# Tuning a minibinder against a phage head-tail connector protein

The target is a phage gp6-like head-tail connector protein from Eubacteriales, or possibly one domain of it. The binder is a 63-residue miniprotein.

Target sequence: MDKESIIENLIIYLGESDKRIISLLVDLACQNVVNRRYPFGYAEEQEQAAIAQYSNVVFRAVVYAYNMQGAEGQSSHSENGVSRSYIEEDKLYTEIVPVCKVL

Starting binder: QTLEDLDLEEFEVELPPAKENAPLWEEIMKLYKEAERNRKNPELRKKFREAIRKWYENWKKQQ

This is the structural model for those sequences.
């Protein structure tokens, strides 16, 4: 699944009418996926391939971030809410297998 | 064509996760940067490739 299809599906799934909010969250999740897949650097074709391969991770990461936006705004004064959220968000990306460039 | 020509080719491999490989990751990143900056030094490239081999050895033990 490519980035635009992920955005379209997330708009429907989340019921969000503002595509700009979804596009921002998708861009951030894609950056995390690609950087975890190719920590040594990548070409544009590899970037698109990583997004397609891990589109399930992008989708789940955006849903997580979208739902946490409301909780973060109201629970920012909670003792453990923000810290626990960062740990759980990172776990979304652990299934990504990094590719090493062997010199 | 020689074996040395084949050894000079860059290629990509996956690094599958293993429980004991977190400190090895930092070593691989360090060795990559040293070898990349010093491409004329074959010992740095050799050390880098040995760290990758160790990653796969650790991964195999956990399979």
């Amino acid at each position: 699944m490519d980035k635009e299809s992920i955005i379209e599906n997330l708009i429907i799934y989340l019921g969000e009418s503002d595509k700009r909010i979804i596009s921002l969250l998708v861009d951030l999740a894609c950056q995390n996926v690609v950087n975890r897949r190719y920590p040594f650097g990548y070409a544009e074709e590899q970037e698109q391939a990583a997004i397609a391969q891990y589109s399930n991770v992008v989708f789940r990461a955006v849903v997580y971030a979208y739902n946490m936006q409301g909780a973060e705004g109201q629970s920012s004064h909670s003792e453990n809410g923000v810290s626990r959220s960062y740990i759980e968000e990172d776990k979304l990306y652990t299934e990504i297998v990094p590719v090493c460039k062997v010199l | 064509q020689t074996l040395e020509d084949l050894d000079l080719e860059e290629f990509e491999v996956e690094l599958p996760p293993a429980k004991e490989n977190a400190p090895l990751w930092e070593e691989i990143m360090k060795l990559y940067k040293e070898a990349e900056r010093n491409r004329k030094n074959p010992e740095l490239r050799k050390k880098f490739r040995e760290a990758i081999r160790k990653w796969y050895e650790n991964w195999k033990k956990q399979q």

The site centers on the target's largely hydrophobic C-terminal stretch, Val97 to Leu103, with Arg37, Pro39, Phe40 and Gln46 nearby. Binder residues 11 to 15 run alongside that stretch, pairing backbone to backbone, while the binder's second and third helices supply side-chain packing.

Every structure and outcome here is computed, and none is measured in a lab. Each round applies swaps to the parent, meaning the best design so far.

## Round 1: Phe11→Tyr and Trp55→Tyr

Is the binder weaker or stronger with these swaps?

Result: Stronger, by prediction, so it becomes the parent. Like the phenylalanine before it, binder Tyr11 pairs with the backbone of target Val102 and rests against that residue. Position 55 has no lasting target contact in either form, and binder Phe48 loses touch with target Cys100. These contacts don't explain the gain.

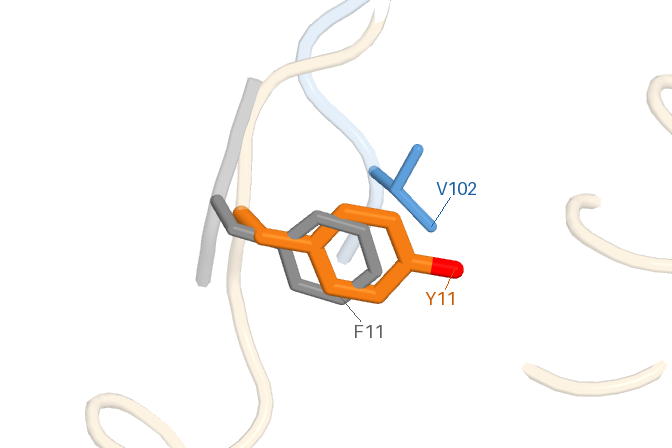
Phe11→Tyr beside target Val102, with the old side chain in gray, the new one in orange and the target in blue. The close-ups each come from a single predicted structure, whose polar contacts are dashed; the discussion ignores those that don't recur across predictions.

## Round 2: Val13→Glu and Leu15→Ile

Would this pair be worth keeping?

Result: No, predicted binding declines sharply. In the parent, binder Val13 and Leu15 form backbone hydrogen bonds with target Cys100 and Pro98, respectively, and Leu15 leans on Cys100. The variant cannot be placed reliably on the target. A charge may be costly in this greasy spot, or isoleucine's earlier branch may fit poorly.

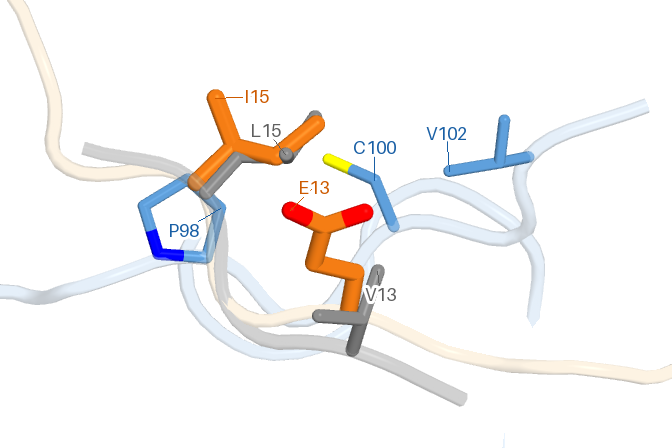
Val13→Glu and Leu15→Ile near target Pro98, Cys100 and Val102.

## Round 3: Tyr11→Phe and Phe48→Tyr

Do these swaps improve the binder?

Result: It appears not; modelled binding is far worse. Binder Phe48 sits against target Lys101, Val102 and Leu103 in the parent, but the variant has no convincing bound arrangement. Position 11 merely returns to its starting residue, so suspicion falls on Tyr48, whose added hydroxyl may not have room.

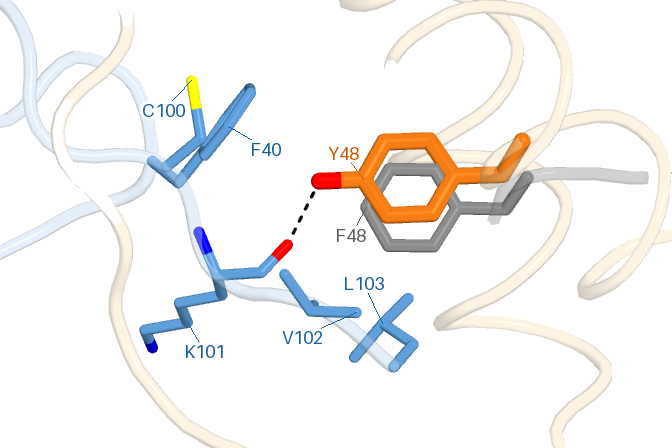
Phe48→Tyr with target Phe40 and Cys100 through Leu103.

## Round 4: Pro17→Asn and Trp25→Phe

Does binding come out weaker or stronger?

Result: Stronger in the prediction, and both swaps carry forward. Binder Trp25 covers target Pro39, Phe40 and Pro98, while the smaller Phe25 keeps only Pro98 in this model. Asn17 gives up proline's faint brush with the target.

Elsewhere, binder Glu10 gains a salt bridge to target Lys101 as Phe48 leaves that lysine, and binder Val13 and Ala18 settle against target Val102 and Pro98, respectively. A freer loop or a smaller ring may let the binder seat itself better.

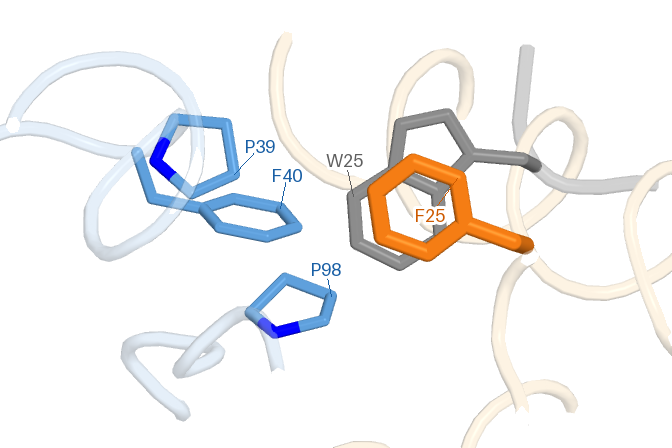
Trp25→Phe beside target Pro39, Phe40 and Pro98.

## Round 5: Arg39→Tyr and Arg49→Pro

Are these swaps worth adopting for binding?

Result: No, computed binding falls steeply. The parent's Arg49 lies against target Val102 and hydrogen-bonds to the Leu103 backbone, whereas its Arg39 only grazes Leu103. No trustworthy complex emerges for the variant. Proline is the likelier culprit, since it removes the long side chain and tends to disrupt helices.

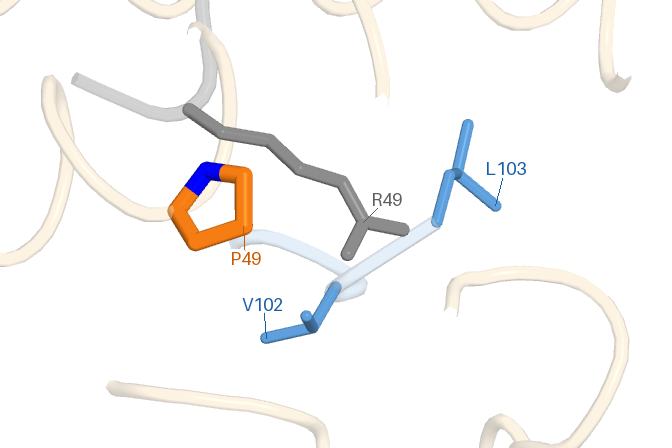
Arg49→Pro near target Val102 and Leu103.

## Round 6: Tyr32→Trp and Arg45→Glu

Is the binder better for these changes?

Result: Apparently not; predicted binding worsens greatly. Binder Tyr32 touches target Phe40, Lys101 and Leu103. Tryptophan keeps only the Phe40 packing and shifts a hydrogen bond from the backbone of Phe40 to that of Lys101.

Binder Arg45 packs against and hydrogen-bonds to target Leu103, which glutamate scarcely reaches, and binder Phe48 and Ile52 also lose packing. Leu103 ends the modelled chain, so its carboxylate may repel an acidic neighbor.

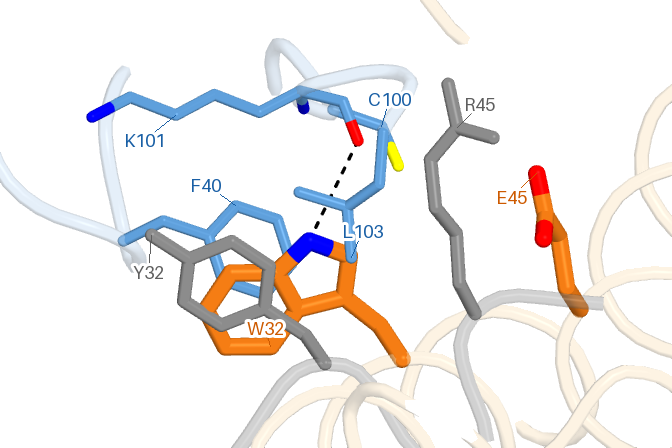
Tyr32→Trp and Arg45→Glu with target Phe40, Lys101 and Leu103.

## Round 7: Ala22→Gly and Phe48→His

Weaker or stronger with this pair?

Result: Stronger, as modelled, making this the new parent. Binder His48 retains phenylalanine's contact with target Val102 and Leu103, drops Cys100, and adds a hydrogen bond to the Lys101 backbone. Binder Glu12 now touches that lysine, while Glu10 loses its salt bridge to it.

A compact polar ring plausibly suits a spot where hydrophobic side chains flank exposed backbone. Gly22 makes no stable target contact, but could contribute indirectly.

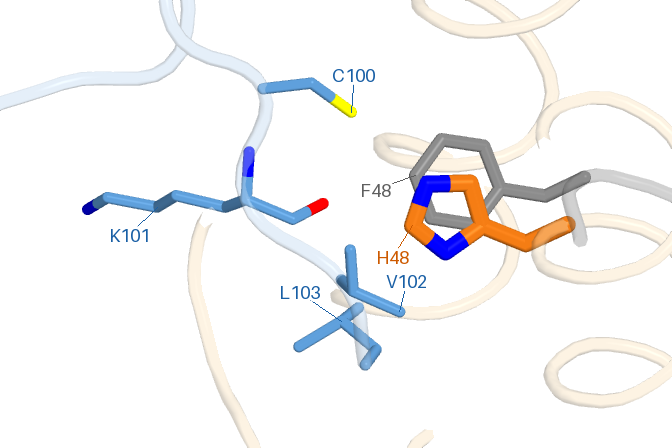
Phe48→His alongside target Cys100 through Leu103.

## Round 8: Leu15→Phe and Lys19→Arg

Would these swaps earn their place?

Result: No, expected binding drops a long way. Binder Phe15 preserves leucine's contacts with target Pro98 and Cys100, Arg19 makes firmer contact with target Thr94, and Glu10 regains its salt bridge. However, binder Phe25 and Ile28, both against target Phe40 in the current parent, come away from it, and His48 loses its hydrogen bond. The bulkier residue at 15 may wedge the helices out of position.

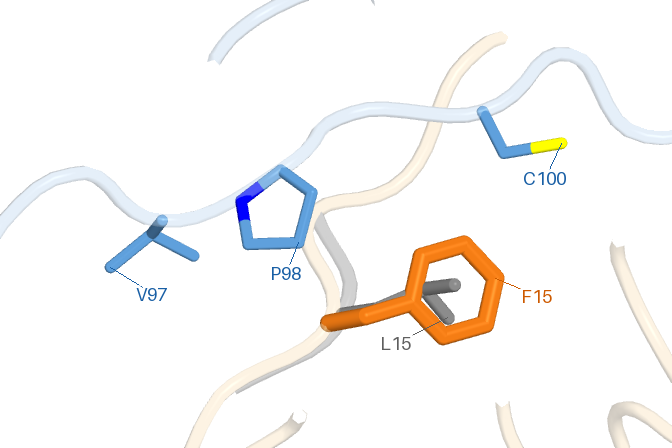
Leu15→Phe near target Val97, Pro98 and Cys100.

## Round 9: Glu12→Gln and Pro16→Asn

Does this pair improve the design?

Result: It seems not; predicted binding is much poorer. The parent's Glu12 hydrogen-bonds to target Gln46 and lies across Val99 and Lys101, while its Pro16 just skims target Val97. The variant's position on the target is too uncertain to read. Losing the charge, the proline's rigidity or both could be responsible.

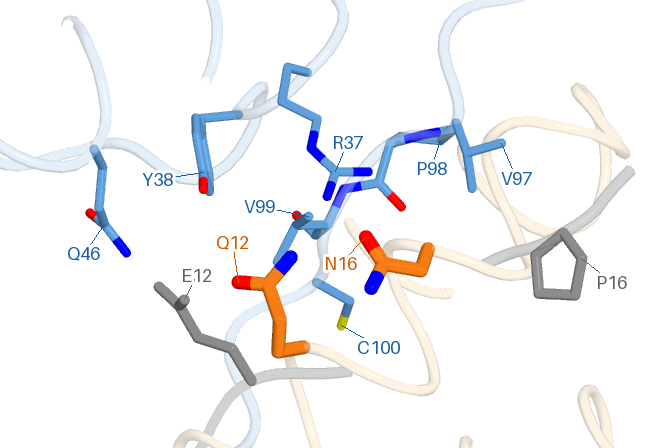
Glu12→Gln and Pro16→Asn, overlaid on the parent's pose, with target Arg37, Gln46, Val97 and Val99.

## Round 10: Glu12→Met and Arg49→Ser

Do these swaps weaken or strengthen binding?

Result: They are predicted to weaken it severely. Binder Met12 still meets target Val99 and Lys101 but loses the bond to Gln46. Ser49, probably too short, gives up arginine's hold on target Val102 and Leu103. Binder Glu10 and Phe25 shed packing too. Either swap could account for the damage.

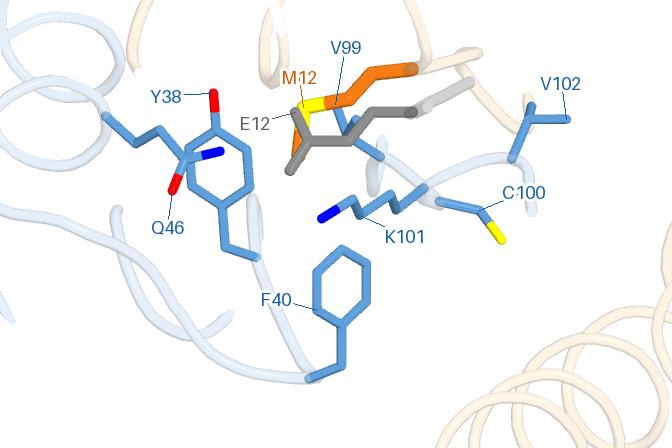
Glu12→Met among target residues including Gln46, Val99 and Lys101.

## Round 11: Asn21→Ser and Tyr32→His

Is this pair worth keeping for binding's sake?

Result: Not especially; computed binding barely changes, and the parent stays. Binder His32 touches target Phe40, Lys101 and Leu103 just as tyrosine does, suggesting that a single ring is enough here. Position 21 remains off the interface. Binder Asn17 gains a hydrogen bond to the backbone of target Thr94, while Ala18 leaves target Pro98.

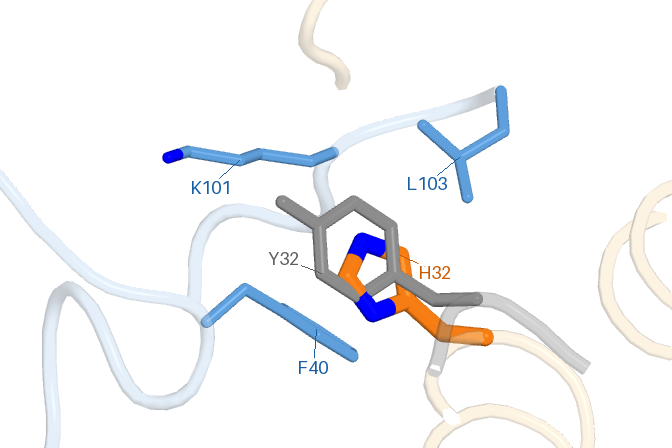
Tyr32→His with target Phe40, Lys101 and Leu103.

## Round 12: Ala18→Thr and Ala35→Gly

Is the binder improved by these swaps?

Result: It appears not; modelled binding worsens. Binder Thr18 loses alanine's contact with target Pro98, and position 35 only brushes target Leu103 either way. Binder Glu10 and Tyr11 lose packing, although Leu8 reaches target Val102 and Asn17 bonds to the backbones of target Thr94 and Ile96. This mixed exchange offers no clear explanation, though glycine may also loosen the second helix.

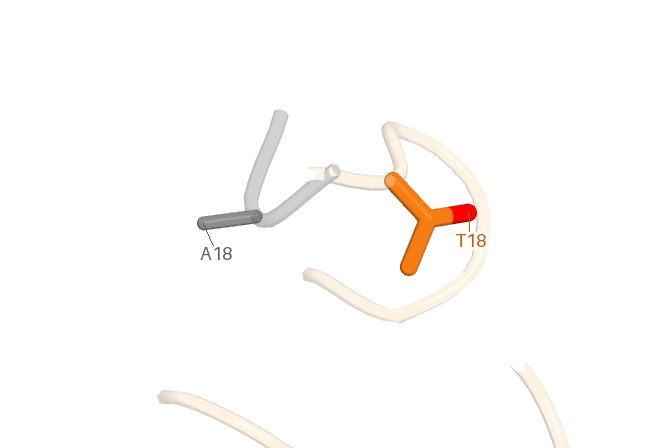
Ala18→Thr, with the parent overlaid on the new pose and no target residue near enough to draw.

## Round 13: Tyr11→Ile and Leu15→Phe

Weaker or stronger with these two together?

Result: Far weaker, by prediction. Binder Ile11 keeps the backbone pairing with target Val102 but no longer packs against it. Phe15 preserves leucine's contacts, yet binder Phe25 and Ile28 again leave target Phe40, and His48 again loses its hydrogen bond. The echo of round 8 points to crowding by Phe15, though neither round tests it alone.

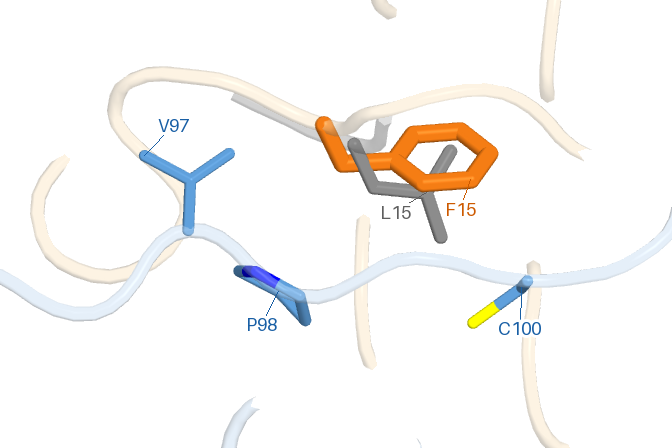
Leu15→Phe beside target Val97, Pro98 and Cys100.

## Round 14: Glu20→Gly and Glu36→Lys

Would it pay to adopt these swaps?

Result: Yes, predicted binding improves, and this becomes the parent. Before and after, binder position 20 has no lasting target contact and position 36 only grazes target Leu103. Binder Asn17 gains hydrogen bonds to the backbones of target Thr94 and Ile96, while Glu12 and Ala18 lose some packing.

Glycine may help the loop settle, or lysine may suit the target's negatively charged chain end. The same Asn17 bonds appear in round 12, so they do not guarantee a gain.

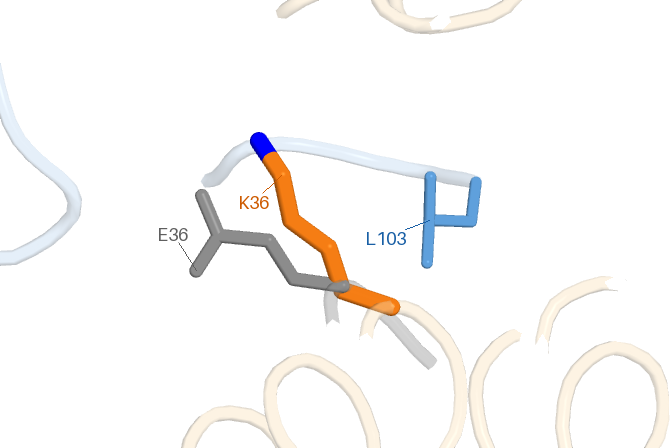
Glu36→Lys near target Leu103.

## Round 15: Asp7→Glu and Lys30→Arg

Do these changes make a better binder?

Result: Apparently not; expected binding is about the same, so the parent stands. Both swaps preserve charge, and neither position engages the target steadily before or after, which probably explains the indifference.

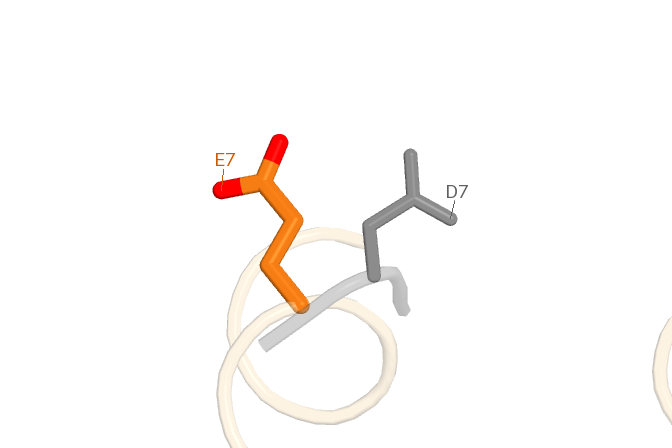
Asp7→Glu, with no target residue close enough to show.

## Round 16: Leu15→Glu and Asn17→Gly

Is this variant weaker or stronger than its parent?

Result: Much weaker, as computed. In the parent, binder Leu15 pairs with target Pro98 and rests on Cys100, while Asn17 holds the target backbone nearby. The variant finds no dependable binding position. Glutamate would put charge on a hydrophobic contact and glycine removes the hydrogen-bonding side chain, so both may hurt.

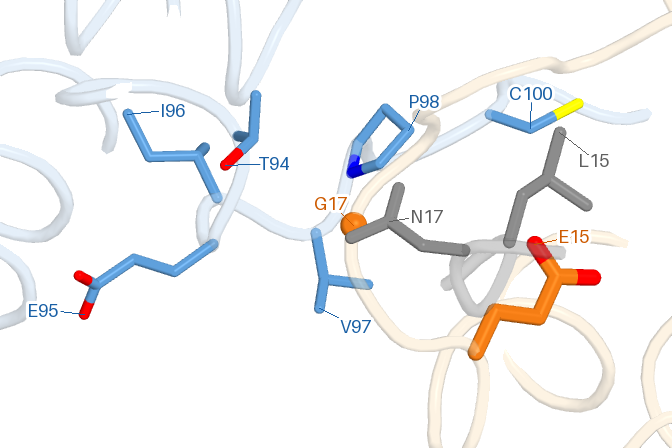
Leu15→Glu and Asn17→Gly, overlaid on the parent's pose, with target Thr94, Ile96, Pro98 and Cys100.

## Round 17: Tyr11→Ile and Glu14→Ser

Are these swaps worth carrying forward?

Result: No, predicted binding declines heavily. Binder Glu14 forms a salt bridge with target Arg37 and lies against Val97, but serine hardly reaches either. Ile11 retains tyrosine's backbone bond and packing with target Val102 this time. The loss of Glu14 is the more visible cause, though Ile11 cannot be cleared.

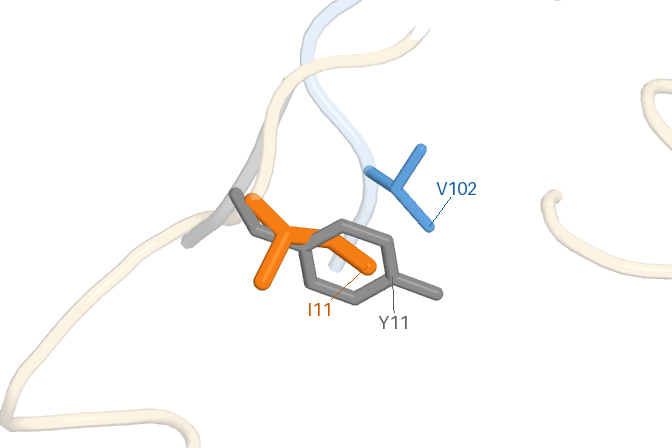
Tyr11→Ile beside target Val102.

## The best design

The round 14 design is the best overall, with a confidently modelled interface and far better predicted binding than the start. It carries Phe11→Tyr, Pro17→Asn, Glu20→Gly, Ala22→Gly, Trp25→Phe, Glu36→Lys, Phe48→His and Trp55→Tyr.

Final binder: QTLEDLDLEEYEVELPNAKGNGPLFEEIMKLYKEAKRNRKNPELRKKHREAIRKYYENWKKQQ

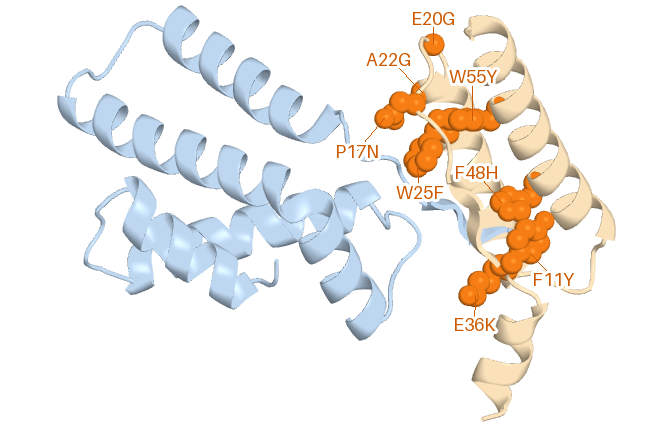
The final complex, with the target in pale blue, the binder in pale orange and side chains that differ from the start as orange spheres.

## What this target wants from a binder

Because the swaps come in pairs, preferences at single positions are inferences. The predictions favor a binder whose residues 11, 13 and 15 pair with the backbones of target Val102, Cys100 and Pro98, using an aromatic ring, valine and leucine, respectively. Between them, glutamates at 12 and 14 reach target Gln46 and Arg37. In the following loop, Asn17 bonds to the backbones of target Thr94 and Ile96.

On the binder's helices, the predictions favor hydrophobic side chains at 25, 28 and 29 around target Phe40, and at 52 against target Cys100 and Val102. Position 32 takes tyrosine or histidine. Histidine at 48 and arginines at 45 and 49 combine packing with hydrogen bonds to the backbone at the target's chain end.

The predictions argue against negative charge at binder positions 13, 15 and 45, larger rings at 32 and 48, phenylalanine at 15, and proline or serine at 49. Designs that replace Glu12 or Glu14, or put isoleucine at 11, also fare poorly. The favored designs keep the strand paired and the helices seated together.